# Editing an antibody Fv against a bacterial ATP-cone protein

The target is a bacterial ATP-cone domain-containing protein: MRKMEKKMVVKRDGTNEEFDRNKVFNSIVGATGTPEEAEKITSGIESWVNNSMEPIKTLDIRSRVAAALKGTNPTAAQLYETYEKPA

Starting Fv, with VH and VL each numbered sequentially: VH: EVQLVESGGGLVQPGGSLRLSCAASGFTLSIYTMHWVRQAPGKGLEWVASILSVAGLKSYADSVKGRFTISADTSKNTAYLQMNSLRAEDTAVYYCARNEFGIYDDDFTGFKLDYWGQGTLVTVSS VL: DIQMTQSPSSLSASVGDRVTITCRASQSIYSEVAWYQQKPGKAPKLLIYSTSNLQSGVPSRFSGSRSGTDFTLTISSLQPEDFATYYCQQFNYYSRTWTFGQGTKVEIK

Modelled complex:
């Protein structure tokens, strides 16, 4: 477990940011996922990021969340996939 | 440009009913969580109700459950608040607000009410 | 059920002062807090979202932070246009309900 180690992720513009599990959790709840689904998926993403030997892209995290939701909550998956960035 | 325009406020007697409208333009209402937030004269903000139309999700404050119904007509890009069994304490300016959610790869996650209408006054008085 | 308690309920300050407003959640929460400014007769205006992110067009003298269940809005150098009432807001993801703090009125000294 690497709880104290700061893992970095690569944003679309190529810059880095610290992985924040709460961003994953909140994005799932915003797409109408239940807190239980959000915690389960977030924990899986967190484990994947912490164990990865290569830099993880934020777009890959987004894709994994959407795929996980599709299996358990198709409505949330659809909302997550159809999100339009606000003007 | 994003705009929200509330209408339908007015004077009504206790026990009466009123229907508020929130006409949205500049975005597709059904994919955002829409809110009604009220403010009694000289008082703070109170959240009343929300709807996310594409998910069929509605939420209500305890103070209005059973009396108020939020809805939307996606073909008119409009949200509604049906207020029944009105009481003096329901007197307030009623605001419509848009709430969005961010997805993980965005520059934010969470909830924010980024656009508000100018409000419509509901007065419940004998 | 989560309550947001703002403190102080009002304060008087001079232009140039550092102003701090606190919202305390009644229990631990997972979600973030947003901050709004409201002037008389106007709709609220979003200042801060996700606890510390500045909304577009908001001056950099506004900032937000968190320590445990305490969320703080800071105005580093108060300006004449900052005299207003400020509200925090949070979301309860279990009940899917929103809660505003009771507000903090900032007045000119």

All structures and outcomes here are model predictions, and none has been checked by experiment.

## 1. VH Tyr104 to Phe, VH Phe108 to Tyr

Both sit in CDR-H3. Tyr104 rests against target Lys23, Val24, Thr58 and Ile61 and makes a backbone hydrogen bond to target Tyr80; Phe108 has no stable contact. The change seems to do nothing for predicted binding. Phe104 keeps all those contacts, suggesting the hydroxyl is dispensable, and Tyr108 stays unengaged.

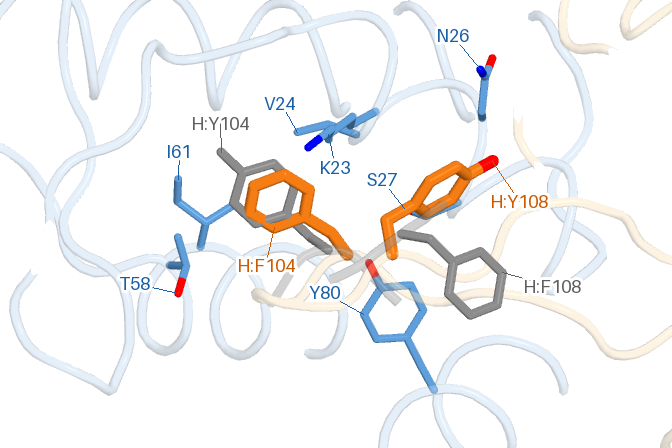
VH Tyr104 to Phe and Phe108 to Tyr near target Lys23, Val24, Thr58 and Ile61, with old side chains gray, new ones orange and target residues blue. These views use one predicted model apiece and draw its polar contacts as dashes; only those that persist from model to model count as bonds in the text.

## 2. VH Tyr104 to Ala

This removes the ring beside target Lys23, Val24, Thr58 and Ile61. As far as predicted binding goes, the edit is neutral. Ala104 has no lasting contact, while VL Tyr30 gains a backbone hydrogen bond to target Asn26 and VL Glu32 approaches the like-charged target Asp20. The contacts don't explain why losing the ring costs so little.

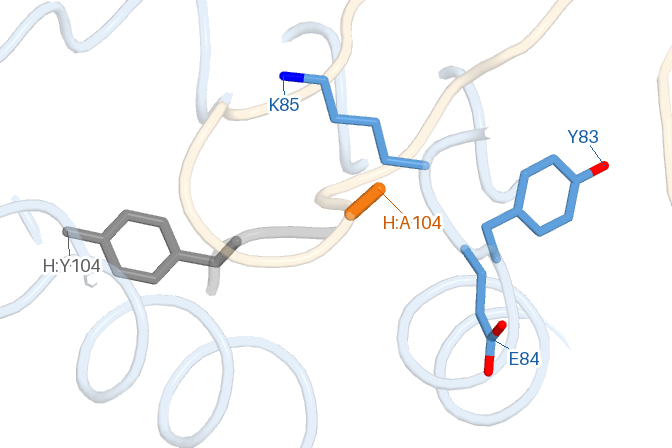
VH Tyr104 to Ala, with the old binder overlaid on the new pose, near target Tyr83, Glu84 and Lys85.

## 3. VH Asp105 to Leu, VH Phe108 to Met, VL Arg96 to Thr

Asp105 forms a salt bridge with target Arg62, a backbone hydrogen bond to Arg12 and contacts with Thr58 and Leu59. Phe108 is unengaged, and Arg96, in CDR-L3, hydrogen-bonds to the backbone of target Val29. Judged against the baseline, the variant's predicted hold is looser. It has no reliable modelled placement. Losing either polar interaction could matter, but the edits can't be separated.

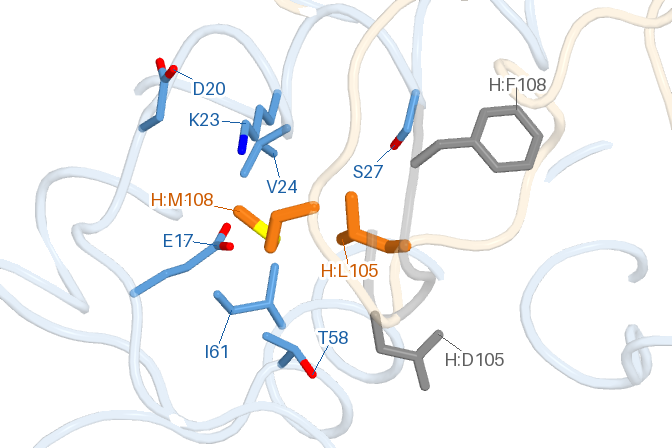
VH Asp105 to Leu and Phe108 to Met near target Lys23, Val24, Thr58 and Ile61.

## 4. VH Leu52 to Gln, VH Phe111 to Lys, VL Tyr94 to Val

Leu52, in CDR-H2, grazes target Thr32 and Leu79. Phe111 has no consistent contact, and Tyr94 leans on target Pro35. The predicted outcome is a decline, with the binding geometry left uncertain. The variant gives up hydrophobic or aromatic surface at every edited position, which may weaken the interface or the loops' own support.

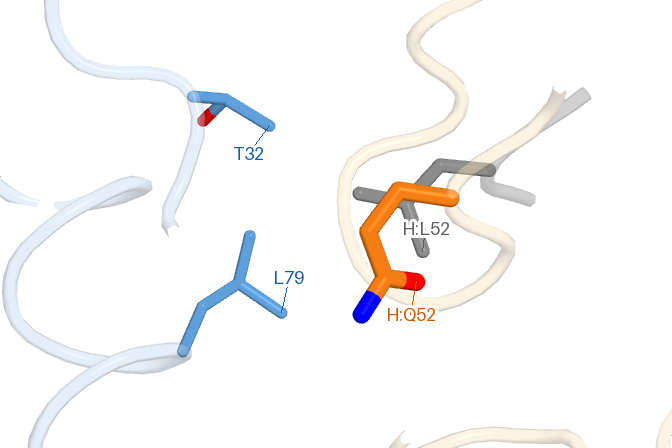
VH Leu52 to Gln beside target Thr32 and Leu79.

## 5. VH Tyr104 to Asp

A short acid replaces the ring that lies against target Lys23, Val24, Thr58 and Ile61. The change seems to leave predicted binding where it was. The pose shifts, and Asp104 forms a salt bridge with target Lys85, while VH Asp106 picks up target Lys11 and Arg12. These new contacts may offset the lost packing.

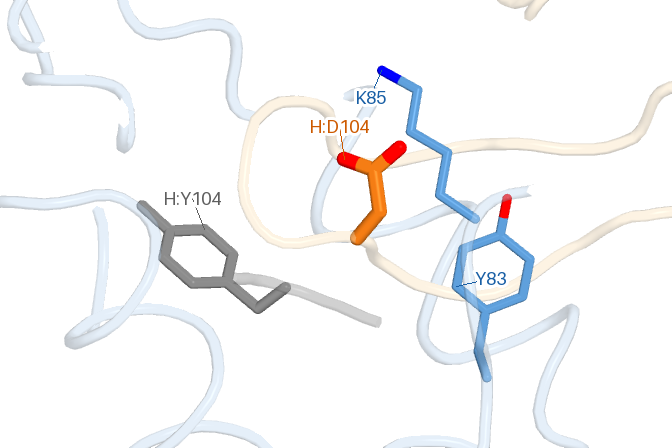
VH Tyr104 to Asp, with the old binder overlaid on the new pose, near target Tyr83 and Lys85.

## 6. VH Ile103 to Phe

Ile103, in CDR-H3, sits against target Arg62, Tyr80 and Tyr83. For predicted binding, the edit is neutral. Phe103 keeps both tyrosines and trades Arg62 for Leu79, and VH Asp105 loses its packing against Arg62. The extra bulk apparently rearranges contacts without improving them.

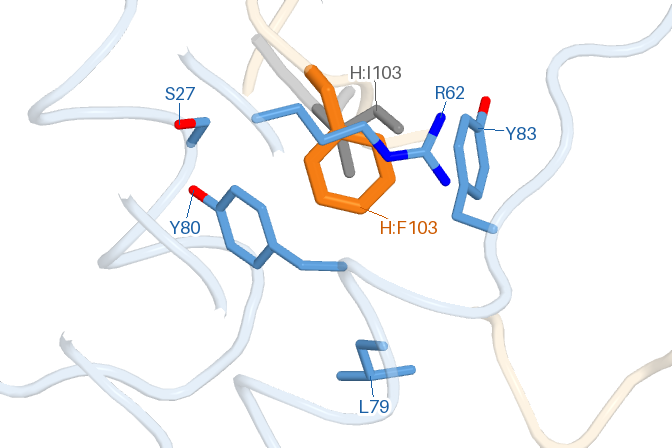
VH Ile103 to Phe among target Arg62, Leu79, Tyr80 and Tyr83.

## 7. VH Leu52 to Asp, VH Asp105 to Glu, VH Phe111 to Leu

Leu52 lightly touches target Thr32 and Leu79, Asp105 pairs with target Arg62, and Phe111 makes no regular contact. Against the baseline, the predicted hold is much looser, and no dependable pose emerges. A charge near Leu79 could be costly, as could a longer acid at 105 or the missing ring at 111.

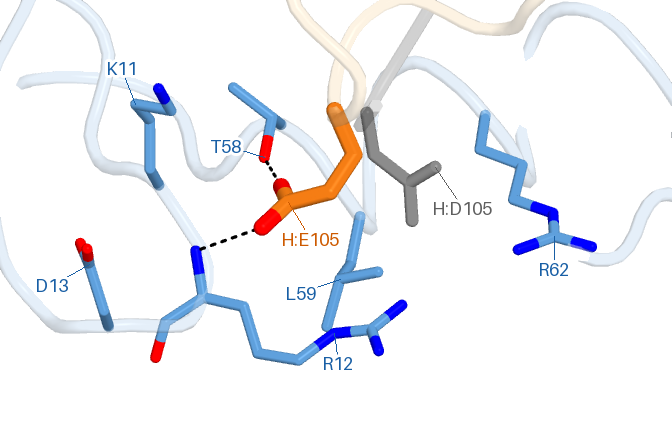
VH Asp105 to Glu near target Arg12, Thr58, Leu59 and Arg62.

## 8. VH Asp105 to Asn, VL Ser31 to Asp, VL Arg96 to Val

Asp105 bridges to target Arg62, Ser31 in CDR-L1 brushes target Asn26, and Arg96 bonds to the target Val29 backbone. The predicted result is a decline, without a trustworthy pose. As in variant 3, Asp105 and Arg96 go together, so their polar contacts are plausible but unproven causes.

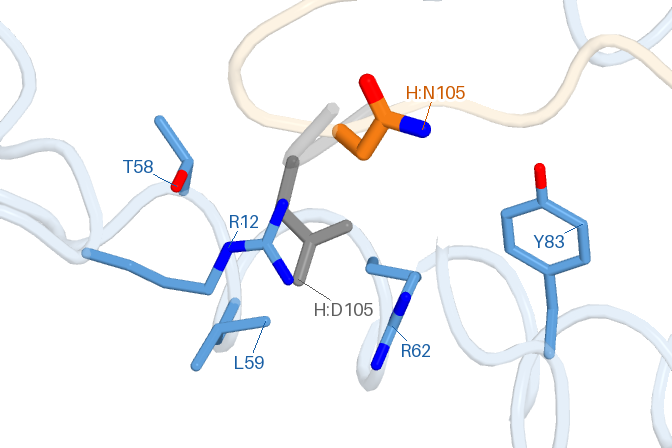
VH Asp105 to Asn near target Arg12, Thr58, Leu59 and Arg62.

## 9. VH Ala55 to Ser, VH Gly102 to Asp, VH Asp107 to Glu

All make only glancing contact with the target: Ala55 with Thr32 and Thr75, Gly102 with Ser27 and Tyr83, and Asp107 with Lys85. The edits seem to make no difference to predicted binding. Ser55 is unengaged, while Asp102, Glu107 and VH Asp105 all converge on target Lys85. Asp105 also stops packing against target Thr58 and Arg62, so gains and losses may cancel.

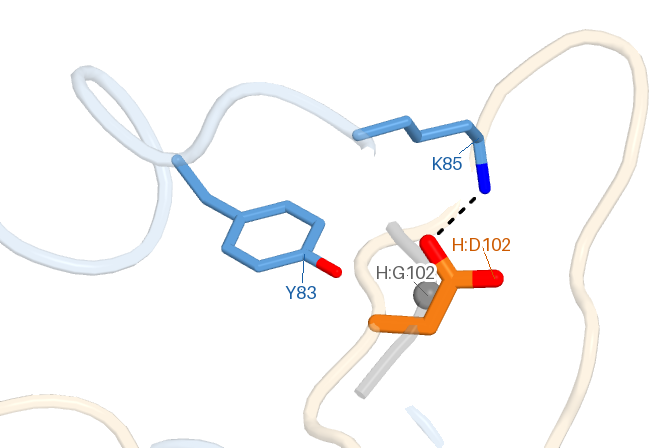
VH Gly102 to Asp beside target Tyr83 and Lys85.

## 10. VH Ile103 to Ala, VH Phe108 to His

Ile103 contacts target Arg62, Tyr80 and Tyr83, while Phe108 has no steady partner. As far as predicted binding goes, the pair is beneficial, and it becomes the baseline. Ala103 still reaches Arg62 and Tyr80, and His108 just meets Tyr83. A smaller residue at 103 may let the loop settle better, though neither edit is tested alone.

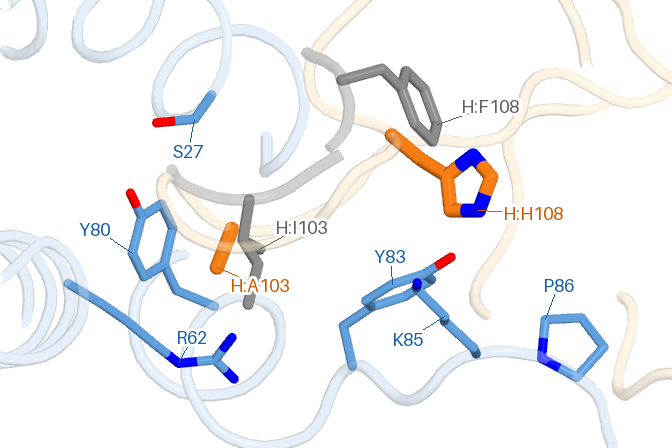
VH Ile103 to Ala and Phe108 to His near target Arg62, Tyr80 and Tyr83.

## 11. VH Thr109 to Pro

Thr109, in CDR-H3, lies against target Lys23. Compared with the baseline, the predicted hold is firmer, so Pro109 is carried forward. It touches both Lys23 and Ser27, while VH His108 and the backbone of VH Asp105 also engage Lys23. Proline restricts backbone motion and probably steadies the loop against this target helix.

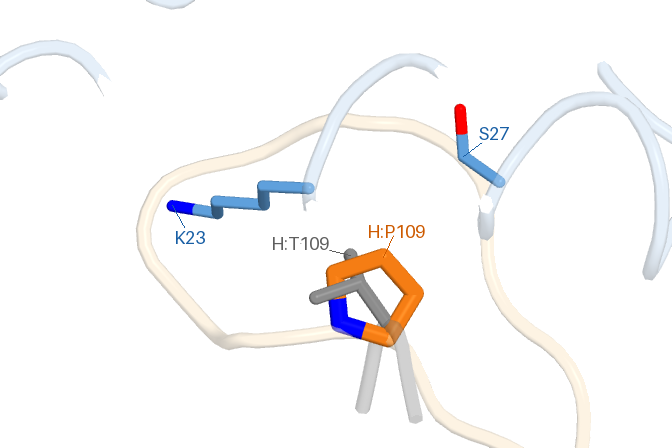
VH Thr109 to Pro beside target Lys23 and Ser27.

## 12. VH Tyr32 to His, VL Tyr93 to Phe

Tyr32, in CDR-H1, has no stable target contact. Tyr93, in CDR-L3, covers target Phe25, Val29 and Pro35 and hydrogen-bonds to Asn26. The predicted outcome is essentially no change, so neither edit is kept. His32 is also unengaged, and Phe93 retains Phe25 and Pro35, suggesting the ring matters more than the hydrogen bond.

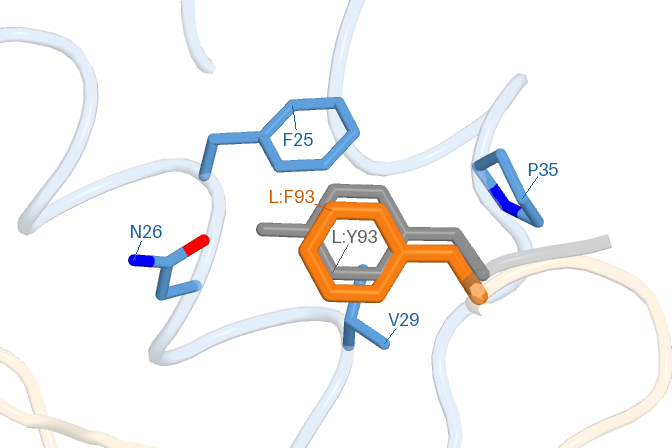
VL Tyr93 to Phe near target Phe25, Asn26, Val29 and Pro35.

## 13. VH Asp106 to Arg, VL Ser50 to Asn

In this baseline, Asp106 contacts target Lys11 and Arg12, with hydrogen bonds to Arg12, Lys23 and Thr58. Ser50, in CDR-L2, skims target Asn26. The change seems to hurt predicted binding badly. Arg106 finds a salt bridge with target Glu84, but loses those hydrogen bonds and sits near the positive Arg12. Asn50 behaves much like the serine, so a long cation in basic surroundings is the likelier culprit.

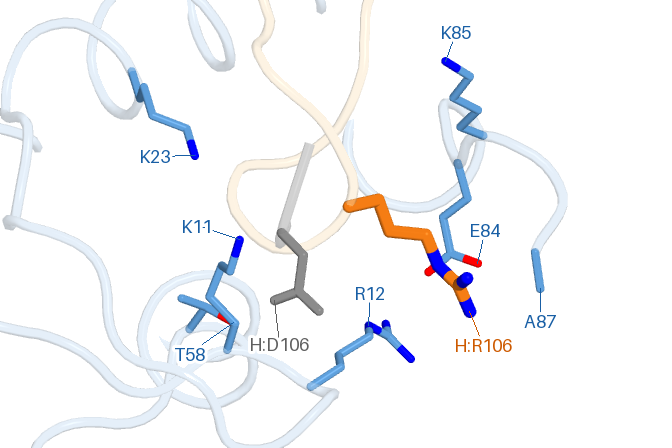
VH Asp106 to Arg among target Lys11, Arg12, Lys23 and Glu84.

## 14. VH Tyr104 to Leu

Tyr104 now touches target Lys23, Val24, Thr58, Ile61 and Arg62, with its backbone bond to Tyr80. For predicted binding, the edit is strongly detrimental. Leu104 keeps only Ile61 and Arg62, VH Phe101 loses target Leu79, and VH Ala103 loses target Tyr80. Since Ala and Asp were tolerated in the starting design, either the revised loop depends more on the ring or leucine fits particularly poorly.

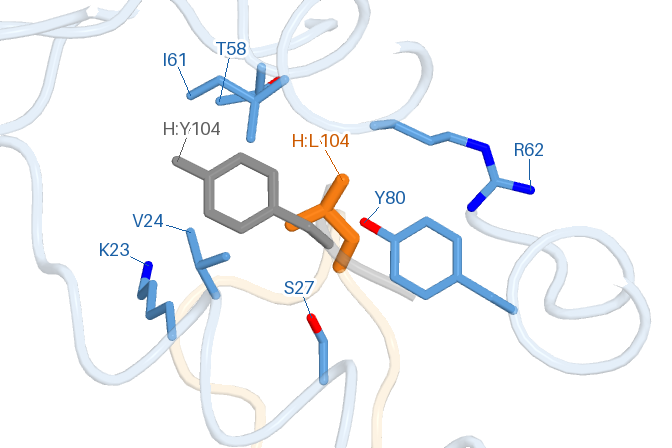
VH Tyr104 to Leu near target Lys23, Val24, Ile61 and Arg62.

## 15. VH Tyr32 to His, VH Gly102 to Lys, VH Asp106 to Gly

Tyr32 is unengaged, Gly102 grazes target Ser27 and Tyr83, and Asp106 contacts target Lys11, Arg12, Lys23 and Thr58. The variant's predicted hold is firmer than the baseline's, and all three edits are kept. Lys102 lies against Tyr83, Gly106 preserves the backbone bond to Lys23, and His32 remains unengaged. VH Pro109 gains target Asn26, although VH Asp105 loses its salt bridge to target Arg62. Added packing and a more flexible turn may both help, but neither is isolated.

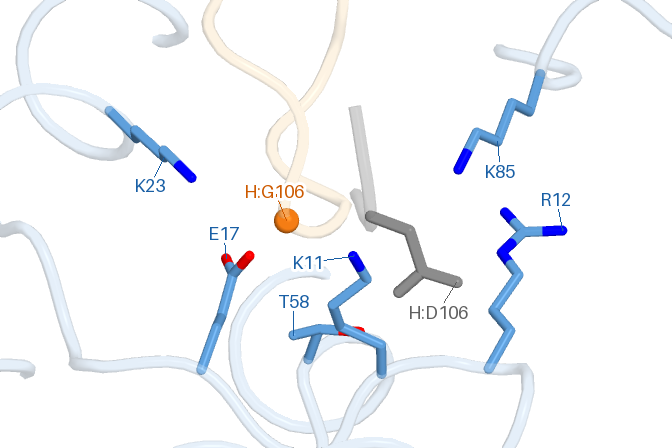
VH Asp106 to Gly near target Lys11, Arg12, Lys23 and Thr58.

## 16. VH Gly106 to Ile, VL Tyr93 to Gln, VL Arg96 to Gln

Gly106 makes its backbone bond to target Lys23. Tyr93 contacts target Phe25 and Asn26, and Arg96 bonds to the target Val29 backbone. The predicted outcome is a steep decline, and the complex can't be placed with confidence. A branched residue may strain the CDR-H3 turn while the glutamines weaken CDR-L3's grip; their shares are unknown.

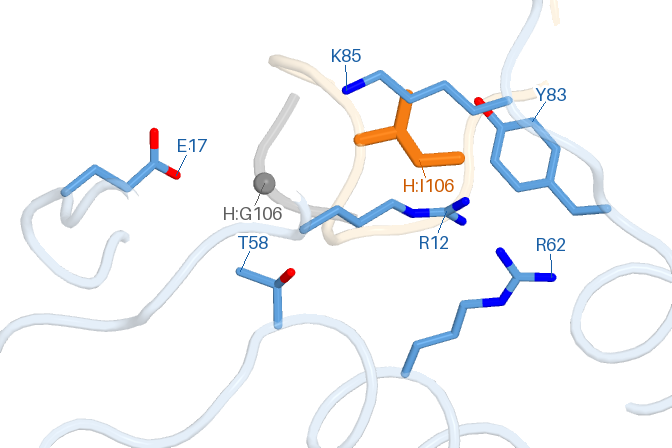
VH Gly106 to Ile, overlaid on the earlier design's pose, near target Arg12, Thr58, Arg62 and Lys85.

## 17. VH Ala103 to Phe, VH Gly106 to Asp

Ala103 nestles against target Arg62, Tyr80 and Tyr83, and Gly106 bonds to target Lys23. The change seems to hurt predicted binding. Phe103 keeps the same partners, but Asp106 trades Lys23 for Lys85. VH Phe101 loses target Leu79 and Tyr80, VH Lys102 loses target Tyr83, and VH Tyr104 gains target Val9, Phe19 and Asp20. The loop appears to be reseated less favorably.

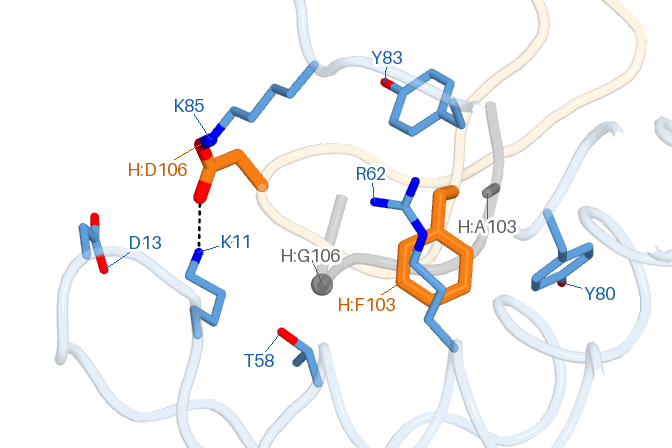
VH Ala103 to Phe and Gly106 to Asp near target Arg62, Tyr80, Tyr83 and Lys85.

## 18. VH Ala103 to Phe

Here only the alanine facing target Arg62, Tyr80 and Tyr83 is replaced. As far as predicted binding goes, the edit is detrimental by itself. Phe103 adds target Ile61, but VH Lys102 again loses Tyr83, and VH Tyr104 gains the same partners as in variant 17 while losing its backbone bond to Tyr80. The ring probably displaces its neighbors. That fits variant 6, where Phe merely matched another bulky residue.

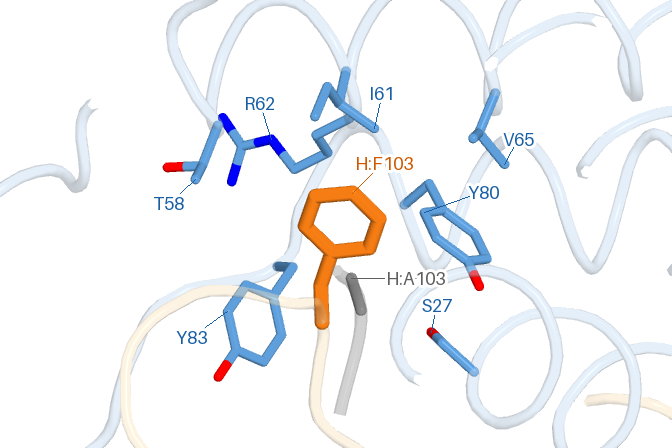
VH Ala103 to Phe among target Ile61, Arg62, Tyr80 and Tyr83.

## The best design and what the target wants

Variant 15 is the best overall, with a confidently modelled interface and much better predicted binding than the start. Its edits are all in VH: Tyr32 to His, Gly102 to Lys, Ile103 to Ala, Asp106 to Gly, Phe108 to His and Thr109 to Pro.

Final sequence: VH: EVQLVESGGGLVQPGGSLRLSCAASGFTLSIHTMHWVRQAPGKGLEWVASILSVAGLKSYADSVKGRFTISADTSKNTAYLQMNSLRAEDTAVYYCARNEFKAYDGDHPGFKLDYWGQGTLVTVSS VL: DIQMTQSPSSLSASVGDRVTITCRASQSIYSEVAWYQQKPGKAPKLLIYSTSNLQSGVPSRFSGSRSGTDFTLTISSLQPEDFATYYCQQFNYYSRTWTFGQGTKVEIK

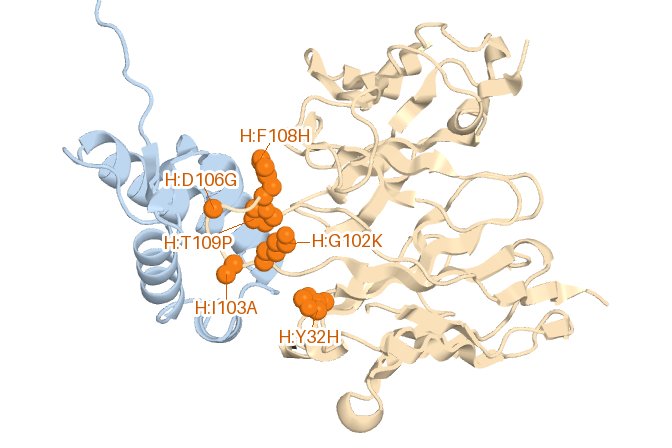
The final complex, with the target pale blue, the binder pale orange and the changed side chains as orange spheres.

CDR-H3 carries most of the modelled interface. VH Phe101, never edited, covers target Gly30, Ala31, Leu79, Tyr80 and Tyr83. Next to it, the predictions favor a small residue at VH 103 and an aromatic ring at VH 104, against target Lys23, Val24, Thr58 and Ile61. The clearest single gain is VH Pro109, which lies along target Lys23, Asn26 and Ser27. VH Lys102, Gly106 and His108 are favored as parts of combinations, and VH Asp107 supplies an acid for target Lys85.

The predictions also favor keeping VH Phe111 and the CDR-L3 residues VL Tyr93, Tyr94 and Arg96, which together cover target Phe25, Asn26, Val29, Gly30 and Pro35. That evidence comes from grouped edits, as does the case for keeping VH Leu52 and Asp105. Phe appears acceptable at VL 93.

In the final loop, the predictions argue against Phe at VH 103, Leu at VH 104 and, less certainly, bulky or positive residues at VH 106. They favor a well-seated loop over extra salt bridges or larger side chains that disturb their neighbors.